The target is hydroxymyristoyl-ACP dehydratase from Bacteroidaceae, an enzyme of bacterial fatty acid synthesis. Its binding site lies across neighbouring strands, where lysines and glutamates mix with small and hydrophobic residues. The binder is a nanobody, numbered sequentially along its chain.

Target sequence: MLLENFYKIIHIKEREDGKQEIEIELNPGHVLYQGHFPGQPVVPGVCTLQIIKESAEQIASQPLQYVQIASSKFLSAINPLETPLLQLFIRLEKTEEHLFKLQAEGICNGKEFIKLKAVLMASKYQ

Starting nanobody: QVQLQESGGGLVQAGGSLRLSCAASGSISSGDEVGWYRQAPGKQREFVAISIARIDLYAGSVKGRFTISRDNAKNTVYLQMNSLEPEDTAVYYCNVDIDFEEYWGQGTQVTVSA

The predicted pose of the binder on its target:
């Protein structure tokens, strides 16, 4: 967990196309926003990467870690006071034993905020 | 818009080797995903090999026998297939993902006789 009480997963739903849809509720009152940024809260980009990793861990039912981020686009800023709800669409494919290909996109109020391709590994497998 | 053209398929006896090529009409950078998938009759398309972020990943059924590689100067992706088995018989498809846009080739038939 990156930060205590930063967000919670509302639900996870498997789509017919094999992607997992994850609904996230941010905590707009989190103390981090007092410093990031005063008067204008913004979700840090590194926190969205952590949320995606933790969502993938729920899908895989095991701890994971990023091996490599192949590409990422941070497309819009998120103000949690305006829109605390995020939708993630994640494809997580086991490729080799203990390795996973991750494709993810995040939508906030109908607008993309992130697109991500990465390789993850089961954390117990060094 | 990128077009992909596979070649190098054909008929081979079990234990033999083939090298598939996939020529792309546009540039492929090291950050782009390239891969090979296959579809046998009556089965769903399945992952064979992908190269992503300089990490090569293989399906368990082909690991140790197949090798993915690329030649960036020629915008070409390869699949070296050694120790072929009849179960490797399928149409093999090249796949490239550039800037979150996915492209597929038309496929090349590989047939491995007992």
């Amino acid at each position: 967990m990156l930060l205590e009480n930063f967000y919670k997963i509302i639900h996870i739903k498997e789509r017919e196309d094999g992607k997992q849809e994850i609904e996230i509720e941010l905590n707009p009152g989190h103390v981090l926003y007092q410093g990031h940024f005063p008067g204008q809260p913004v979700v840090p980009g590194v926190c969205t990467l952590q949320i995606i990793k933790e969502s993938a861990e729920q899908i895989a039912s095991q701890p994971l870690q990023y091996v490599q981020i192949a590409s990422s686009k941070f497309l819009s800023a998120i103000n949690p006071l305006e829109t605390p709800l995020l939708q993630l669409f994640i494809r997580l494919e086991k490729t080799e034993e203990h390795l996973f290909k991750l494709q993810a996109e995040g939508i906030c109020n109908g607008k993309e905020f992130i697109k991500l391709k990465a390789v993850l590994m089961a954390s117990k497998y060094q | 818009q990128v077009q992909l053209q596979e070649s190098g398929g054909g008929l081979v006896q079990a234990g033999g080797s083939l090298r598939l090529s996939c020529a792309a009409s546009g540039s492929i950078s090291s950050g782009d995903e390239v891969g090979w998938y296959r579809q046998a009759p009556g089965k769903q398309r399945e992952f064979v090999a992908i190269s992503i972020a300089r990490i090569d990943l293989y399906a368990g059924s082909v690991k140790g026998r197949f090798t993915i590689s690329r030649d960036n100067a020629k915008n070409t992706v390869y699949l070296q297939m050694n120790s072929l088995e009849p179960e490797d018989t399928a149409v093999y498809y090249c796949n490239v993902d550039i800037d979150f846009e996915e492209y597929w080739g038309q496929g090349t038939q590989v047939t491995v006789s007992a």

All structures and outcomes here are computed predictions of the interface, not measurements. Each step makes substitutions in the current lead, initially the starting nanobody, and is compared with it.

Q: Suppose we introduce E33D+I55L. In CDR1, E33 forms salt bridges with the target's K101 and K117, while CDR2's I55 packs against target V119. What happens to binding?

A: Predicted binding increases, making this the current lead. D33 keeps only the K117 bridge, L55 still meets V119, and framework Y37 gains a hydrogen bond to target E93. Subtly different shapes may seat the nanobody better, though neither substitution can be credited alone.

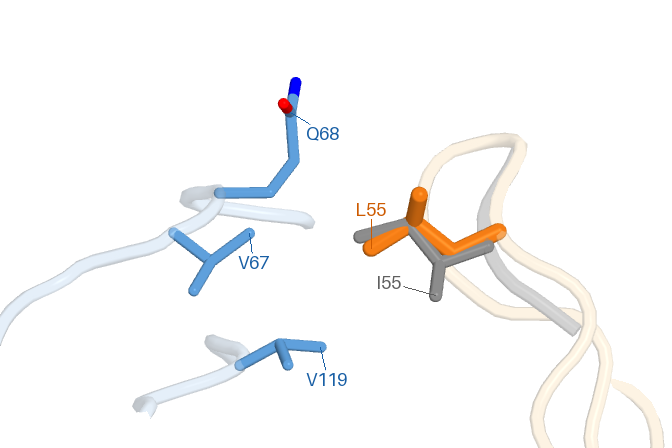
I55L near target V67, Q68 and V119, with the old side chain gray, the new one orange and target residues blue. The close-ups each come from a single predicted structure, whose polar contacts are dashed; the text goes by what most predictions agree on, which may be fewer bonds.

Q: Binder residues G31 and V34 in CDR1 and R54 in CDR2 have no steady target contacts. After G31I+V34A+R54Q, how well does the nanobody bind?

A: Probably about as well as before, so the current lead stays. Q54 grazes target Q68, while I31 and A34 make no lasting contact. Small gains elsewhere bring no net benefit.

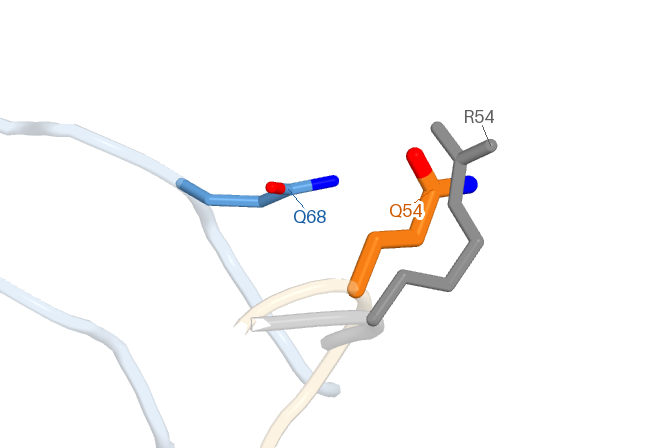
R54Q beside target Q68.

Q: CDR2's A53 rests on target Q68 and A70, and CDR3's E102 pairs with target K101. Is A53V+E102T a worse binder than the current lead?

A: Yes, it is predicted to be far worse. V53 trades its packing for a backbone hydrogen bond to Q68, T102 cannot form a salt bridge, and binder D97 loses target K117. Crowding and lost charge pairing may both contribute.

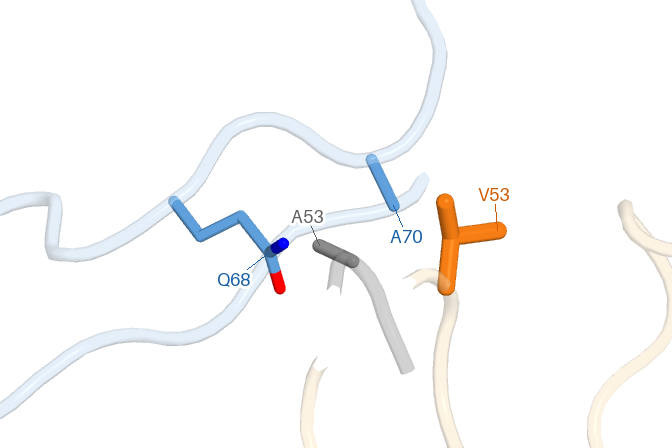
A53V with target Q68 and A70.

Q: Binder D33 and CDR3's D97 both pair with target K117, while CDR3's F100 lies against target S71, K73 and K115 through K117. Will the target be bound less tightly after D33W+D97Q+F100Y?

A: Yes, much less tightly in the prediction, which finds no reliable pose. Removing both acidic partners of K117 is a plausible cause.

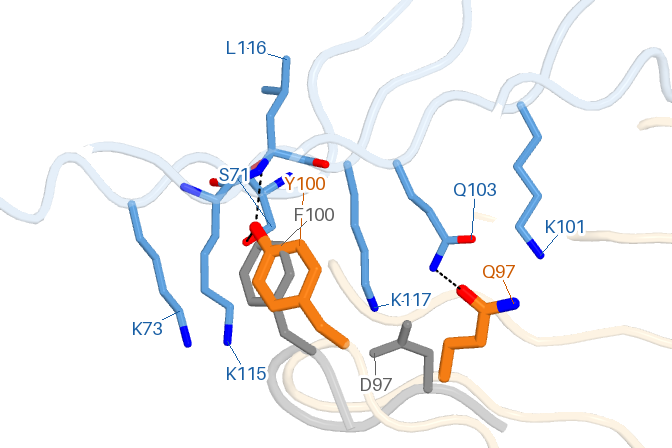
F100Y and D97Q near target S71, K73, K115 and K117.

Q: Next comes A53R+Y58K+D97G. A53 touches target Q68 and A70, CDR2's Y58 makes a backbone hydrogen bond to target E96, and D97 pairs with target K117. What happens to binding?

A: Predicted binding falls sharply, and the pose shifts. R53 reaches target E4, Y7 and E54, while K58 and G97 make little or no contact. Adding positive charge probably suits this lysine-rich site poorly.

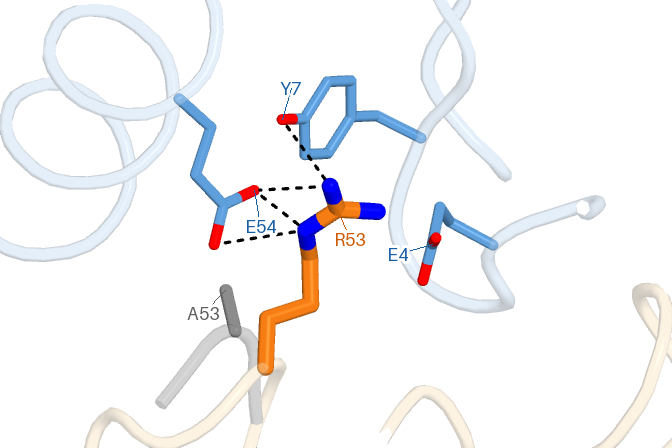
A53R with target E4, Y7 and E54, the earlier binder overlaid on the variant's pose.

Q: CDR2's A59 only brushes target T95, whereas F100 lies against target K73, K115 and K117. After A59I+F100E, how well does the nanobody bind?

A: Probably far less well, as no convincing pose emerges. Glutamate might seem a match for lysines, but their long hydrocarbon stems may prefer a flat, nonpolar ring.

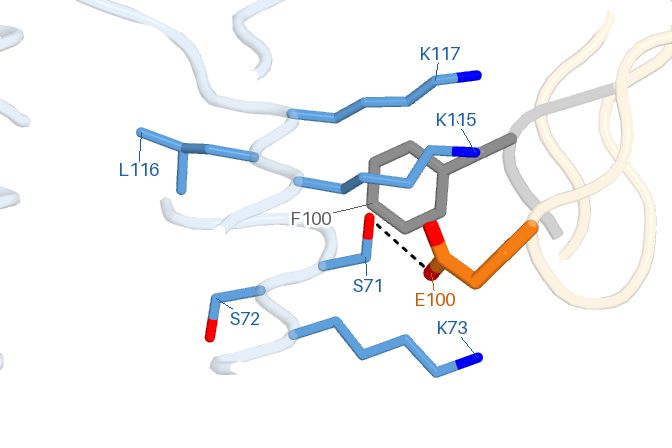
F100E among target S71 to K73 and K115 to K117.

Q: D33 pairs with target K117, V34 has no steady partner, and CDR2's I52 packs on target A70 and V119. Is D33E+V34A+I52L worse than the current lead?

A: Yes, it is predicted to be worse. E33 regains the bridge to target K101, but L52 loses V119 while making a backbone hydrogen bond to target Q68. Binder A53 stops packing on Q68. The extra bridge apparently cannot offset the altered fit.

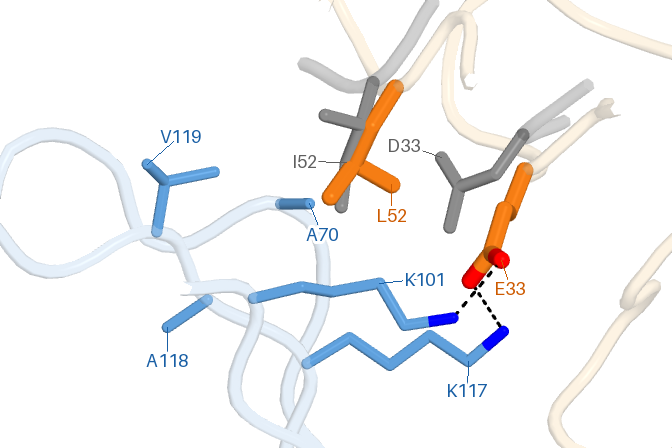
I52L and D33E near target A70, K101, K117 and V119.

Q: Binder L55 sits against target V119, and Y58 bonds to target E96 through the backbone. Will the target be bound less tightly after L55I+Y58S?

A: Yes, much less tightly by prediction, with no dependable pose. The starting design docks with I55, so suspicion falls more on S58. Tyrosine's ring may help hold the backbone in place.

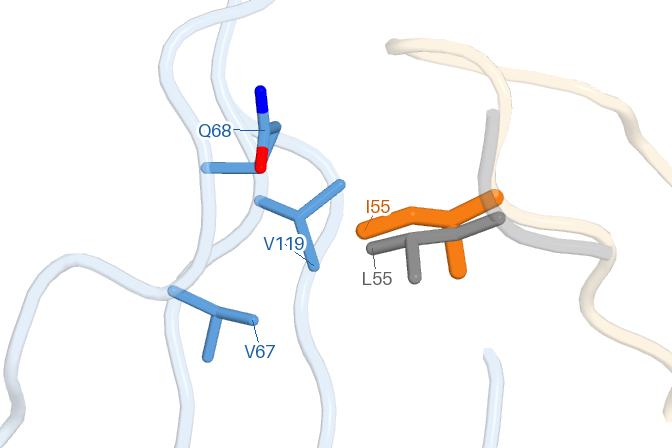
L55I beside target V67, Q68 and V119.

Q: Now consider A53Y+E102D, where A53 touches target Q68 and A70 and E102 pairs with target K101. What happens to binding?

A: Modelled binding decreases. Y53 keeps both contacts, but D102 switches to target R91. Binder D99 moves from target K73 to K115, and F100 loses target S71, suggesting a less favorable seat for CDR3.

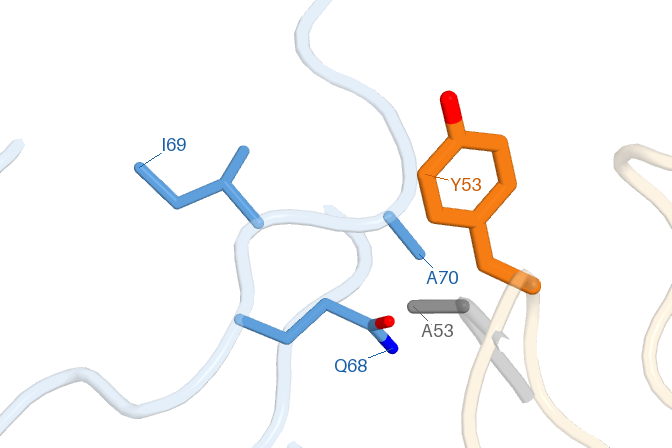
A53Y with target Q68, I69 and A70.

Q: D33 pairs with target K117, L55 packs on target V119, and A59 skims target T95. After D33Y+L55S+A59V, how well does the nanobody bind?

A: Probably far less well, and its placement becomes uncertain. Losing both an acid and a hydrophobic contact could explain this.

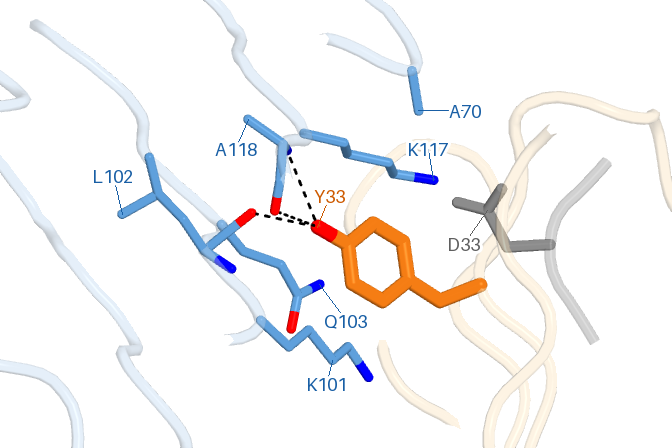
D33Y near target A70, K101, Q103 and K117.

Q: Y58 has its backbone bond to target E96, A59 skims target T95, and F100 covers the patch around target K73 and K117. Is Y58W+A59R+F100N worse than the current lead?

A: Yes, far worse in the prediction, which settles on no trustworthy pose. Small, polar asparagine probably cannot replace the ring's packing, though the other substitutions may also hurt.

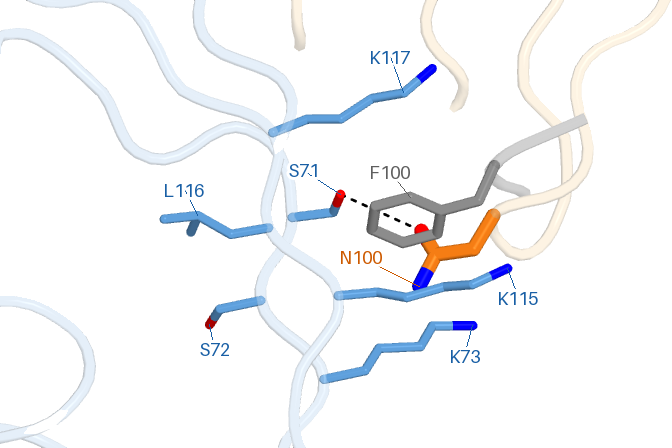
F100N among target S71 to K73 and K115 to K117.

Q: Neither V34 nor R54 of the binder steadily touches the target. Will the target be bound less tightly after V34A+R54Q?

A: No, it is predicted to be bound more tightly, and this becomes the current lead. Neither new residue makes steady contact, but binder D97 gains a backbone hydrogen bond to target K117. The effect seems indirect, perhaps through loop shape or reduced positive charge. Comparison with the second step suggests G31I offsets the gain there.

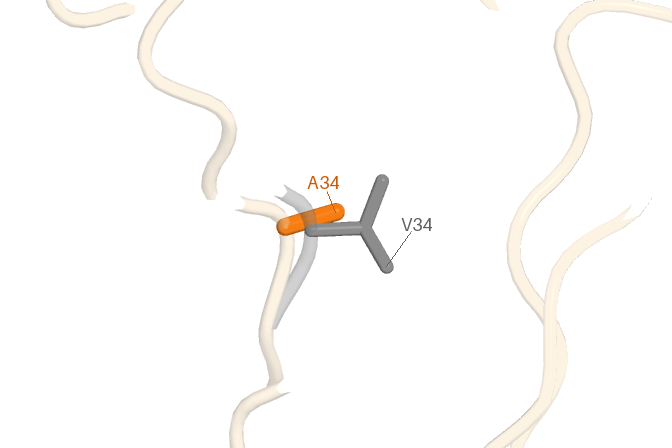
V34A, with no target residue close enough to be drawn.

Q: Suppose we introduce G31I+D32N+A59D. In CDR1, G31 lightly touches target A70, S71 and K117, and D32 grazes K117. A59 brushes target T95. What happens to binding?

A: Predicted binding increases, so all three carry forward in the current lead. N32 packs on S71 and hydrogen bonds to it, while I31 and D59 have no steady partners. Binder Q54 gains a backbone bond to target Q68, though D97 loses its own to K117. Asparagine's amide plausibly suits the serine, but its share is not isolated.

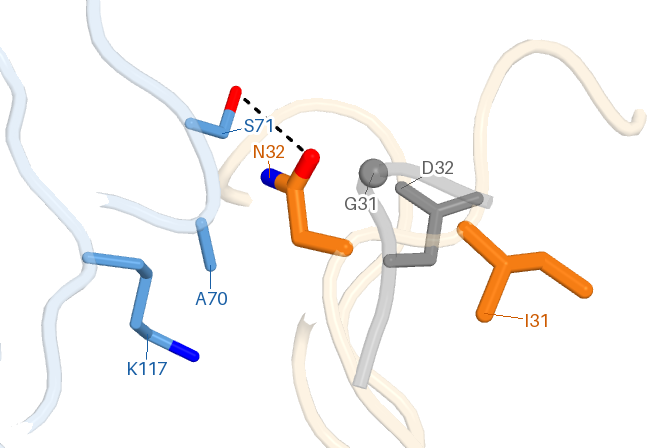
D32N and G31I near target A70, S71 and K117.

Q: I52 now packs on target A70, K101 and V119, and F100 spans target S71 to K73 and K115 to K117. After I52Y+F100L, how well does the nanobody bind?

A: Probably far less well, with no credible pose. Tyrosine may crowd its site, and leucine, although hydrophobic, lacks phenylalanine's broad face.

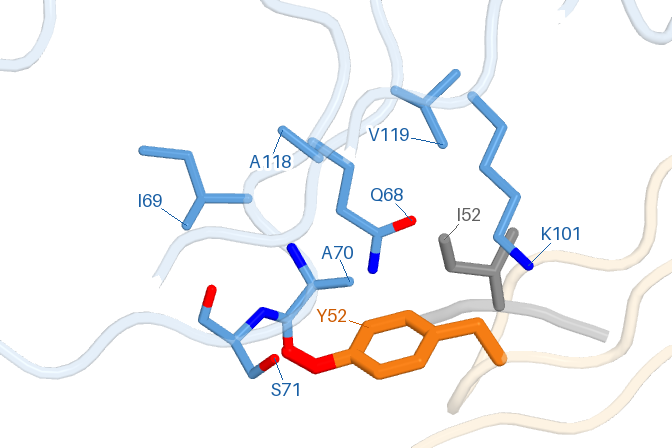
I52Y near target Q68, A70, K101 and V119.

Q: L55 packs on target V119, and its CDR2 neighbour D56 just reaches target E96. Is L55V+D56N worse than the current lead?

A: Yes, it is predicted to be worse. V55 only skims V119 and target Q68, and N56 remains marginal. Valine probably lacks leucine's reach.

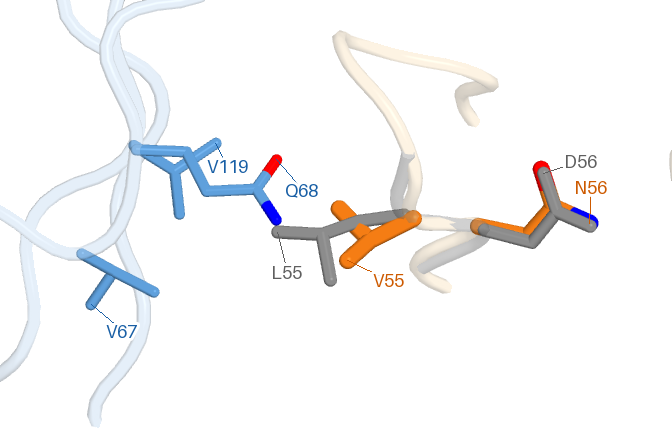
L55V and D56N near target V67, Q68 and V119.

Q: N32 hydrogen bonds to target S71, D33 pairs with target K117, and Q54 has a backbone bond to target Q68. Will the target be bound less tightly after N32D+D33E+Q54L?

A: Yes, much less tightly according to the prediction. L54 keeps the backbone bond and E33 adds a bridge to target K101, but D32 loses its bond to S71. Binder Y37 also stops packing on target E93. The earlier CDR1 pair appears to fit better, though L54 may contribute.

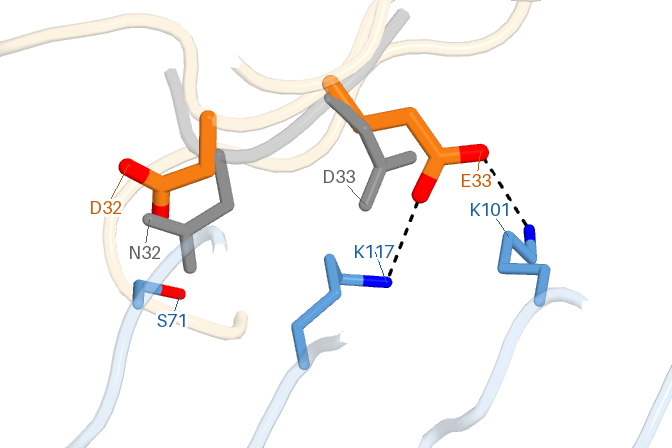
D33E and N32D with target S71, K101 and K117.

Q: Consider Y58I+N95L+D97E. Y58 bonds through the backbone to target E96, CDR3's N95 grazes target K101, and D97 pairs with target K117. What happens to binding?

A: Predicted binding drops steeply, and the nanobody docks differently. L95 meets target F37 and P38, E97 meets target H36, and I58 has no steady contact. Keeping the negative charge is evidently not enough to preserve the pose.

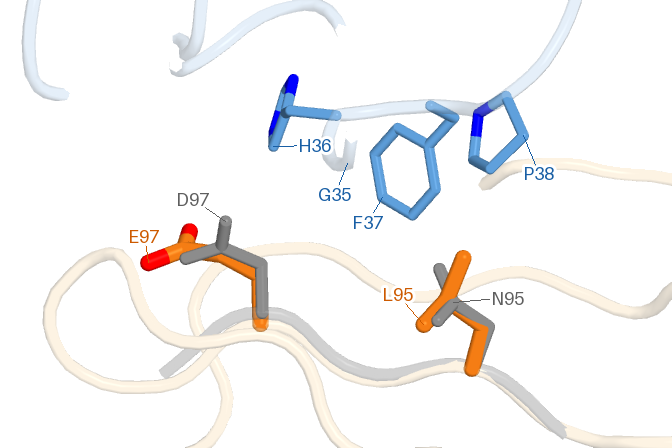
N95L and D97E with target G35, H36, F37 and P38, the earlier binder overlaid on the variant's pose.

The best design comes from step thirteen and carries G31I+D32N+E33D+V34A+R54Q+I55L+A59D. Its modelled interface is confident, and it is predicted to bind far better than the start.

Final nanobody: QVQLQESGGGLVQAGGSLRLSCAASGSISSINDAGWYRQAPGKQREFVAISIAQLDLYDGSVKGRFTISRDNAKNTVYLQMNSLEPEDTAVYYCNVDIDFEEYWGQGTQVTVSA

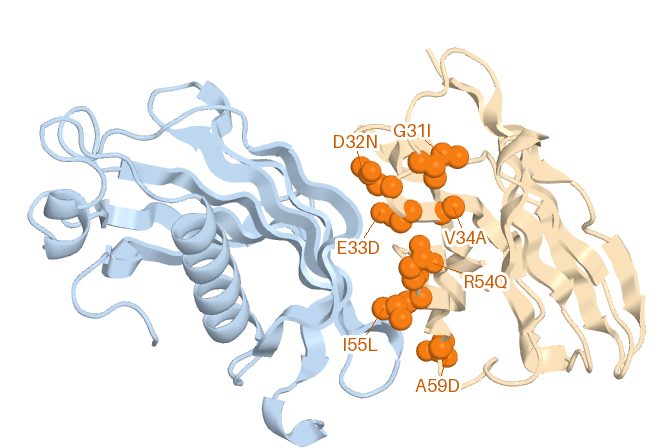
The final complex, with the target pale blue, the binder pale orange and side chains differing from the start as orange spheres.

What does this target want? The predictions favor acids facing its lysines, with binder D33 and D97 at K117 and binder D99 at K73, plus phenylalanine at binder position 100 lying across that patch. They favor a neutral amide, binder N32, at the target's S71. In CDR2, they favor hydrophobic I52 and L55 against target V119, and a small A53 beside target Q68 and A70. At the other edge, binder Y58 and K63 hold target E96, and binder Y37 meets target E93.

Every step combines substitutions, so individual preferences remain inferences. Still, the predictions argue against replacing binder Y58, D97 or F100, enlarging binder residues 33 or 53, or shortening L55. An extra salt bridge does not by itself make a better predicted binder here.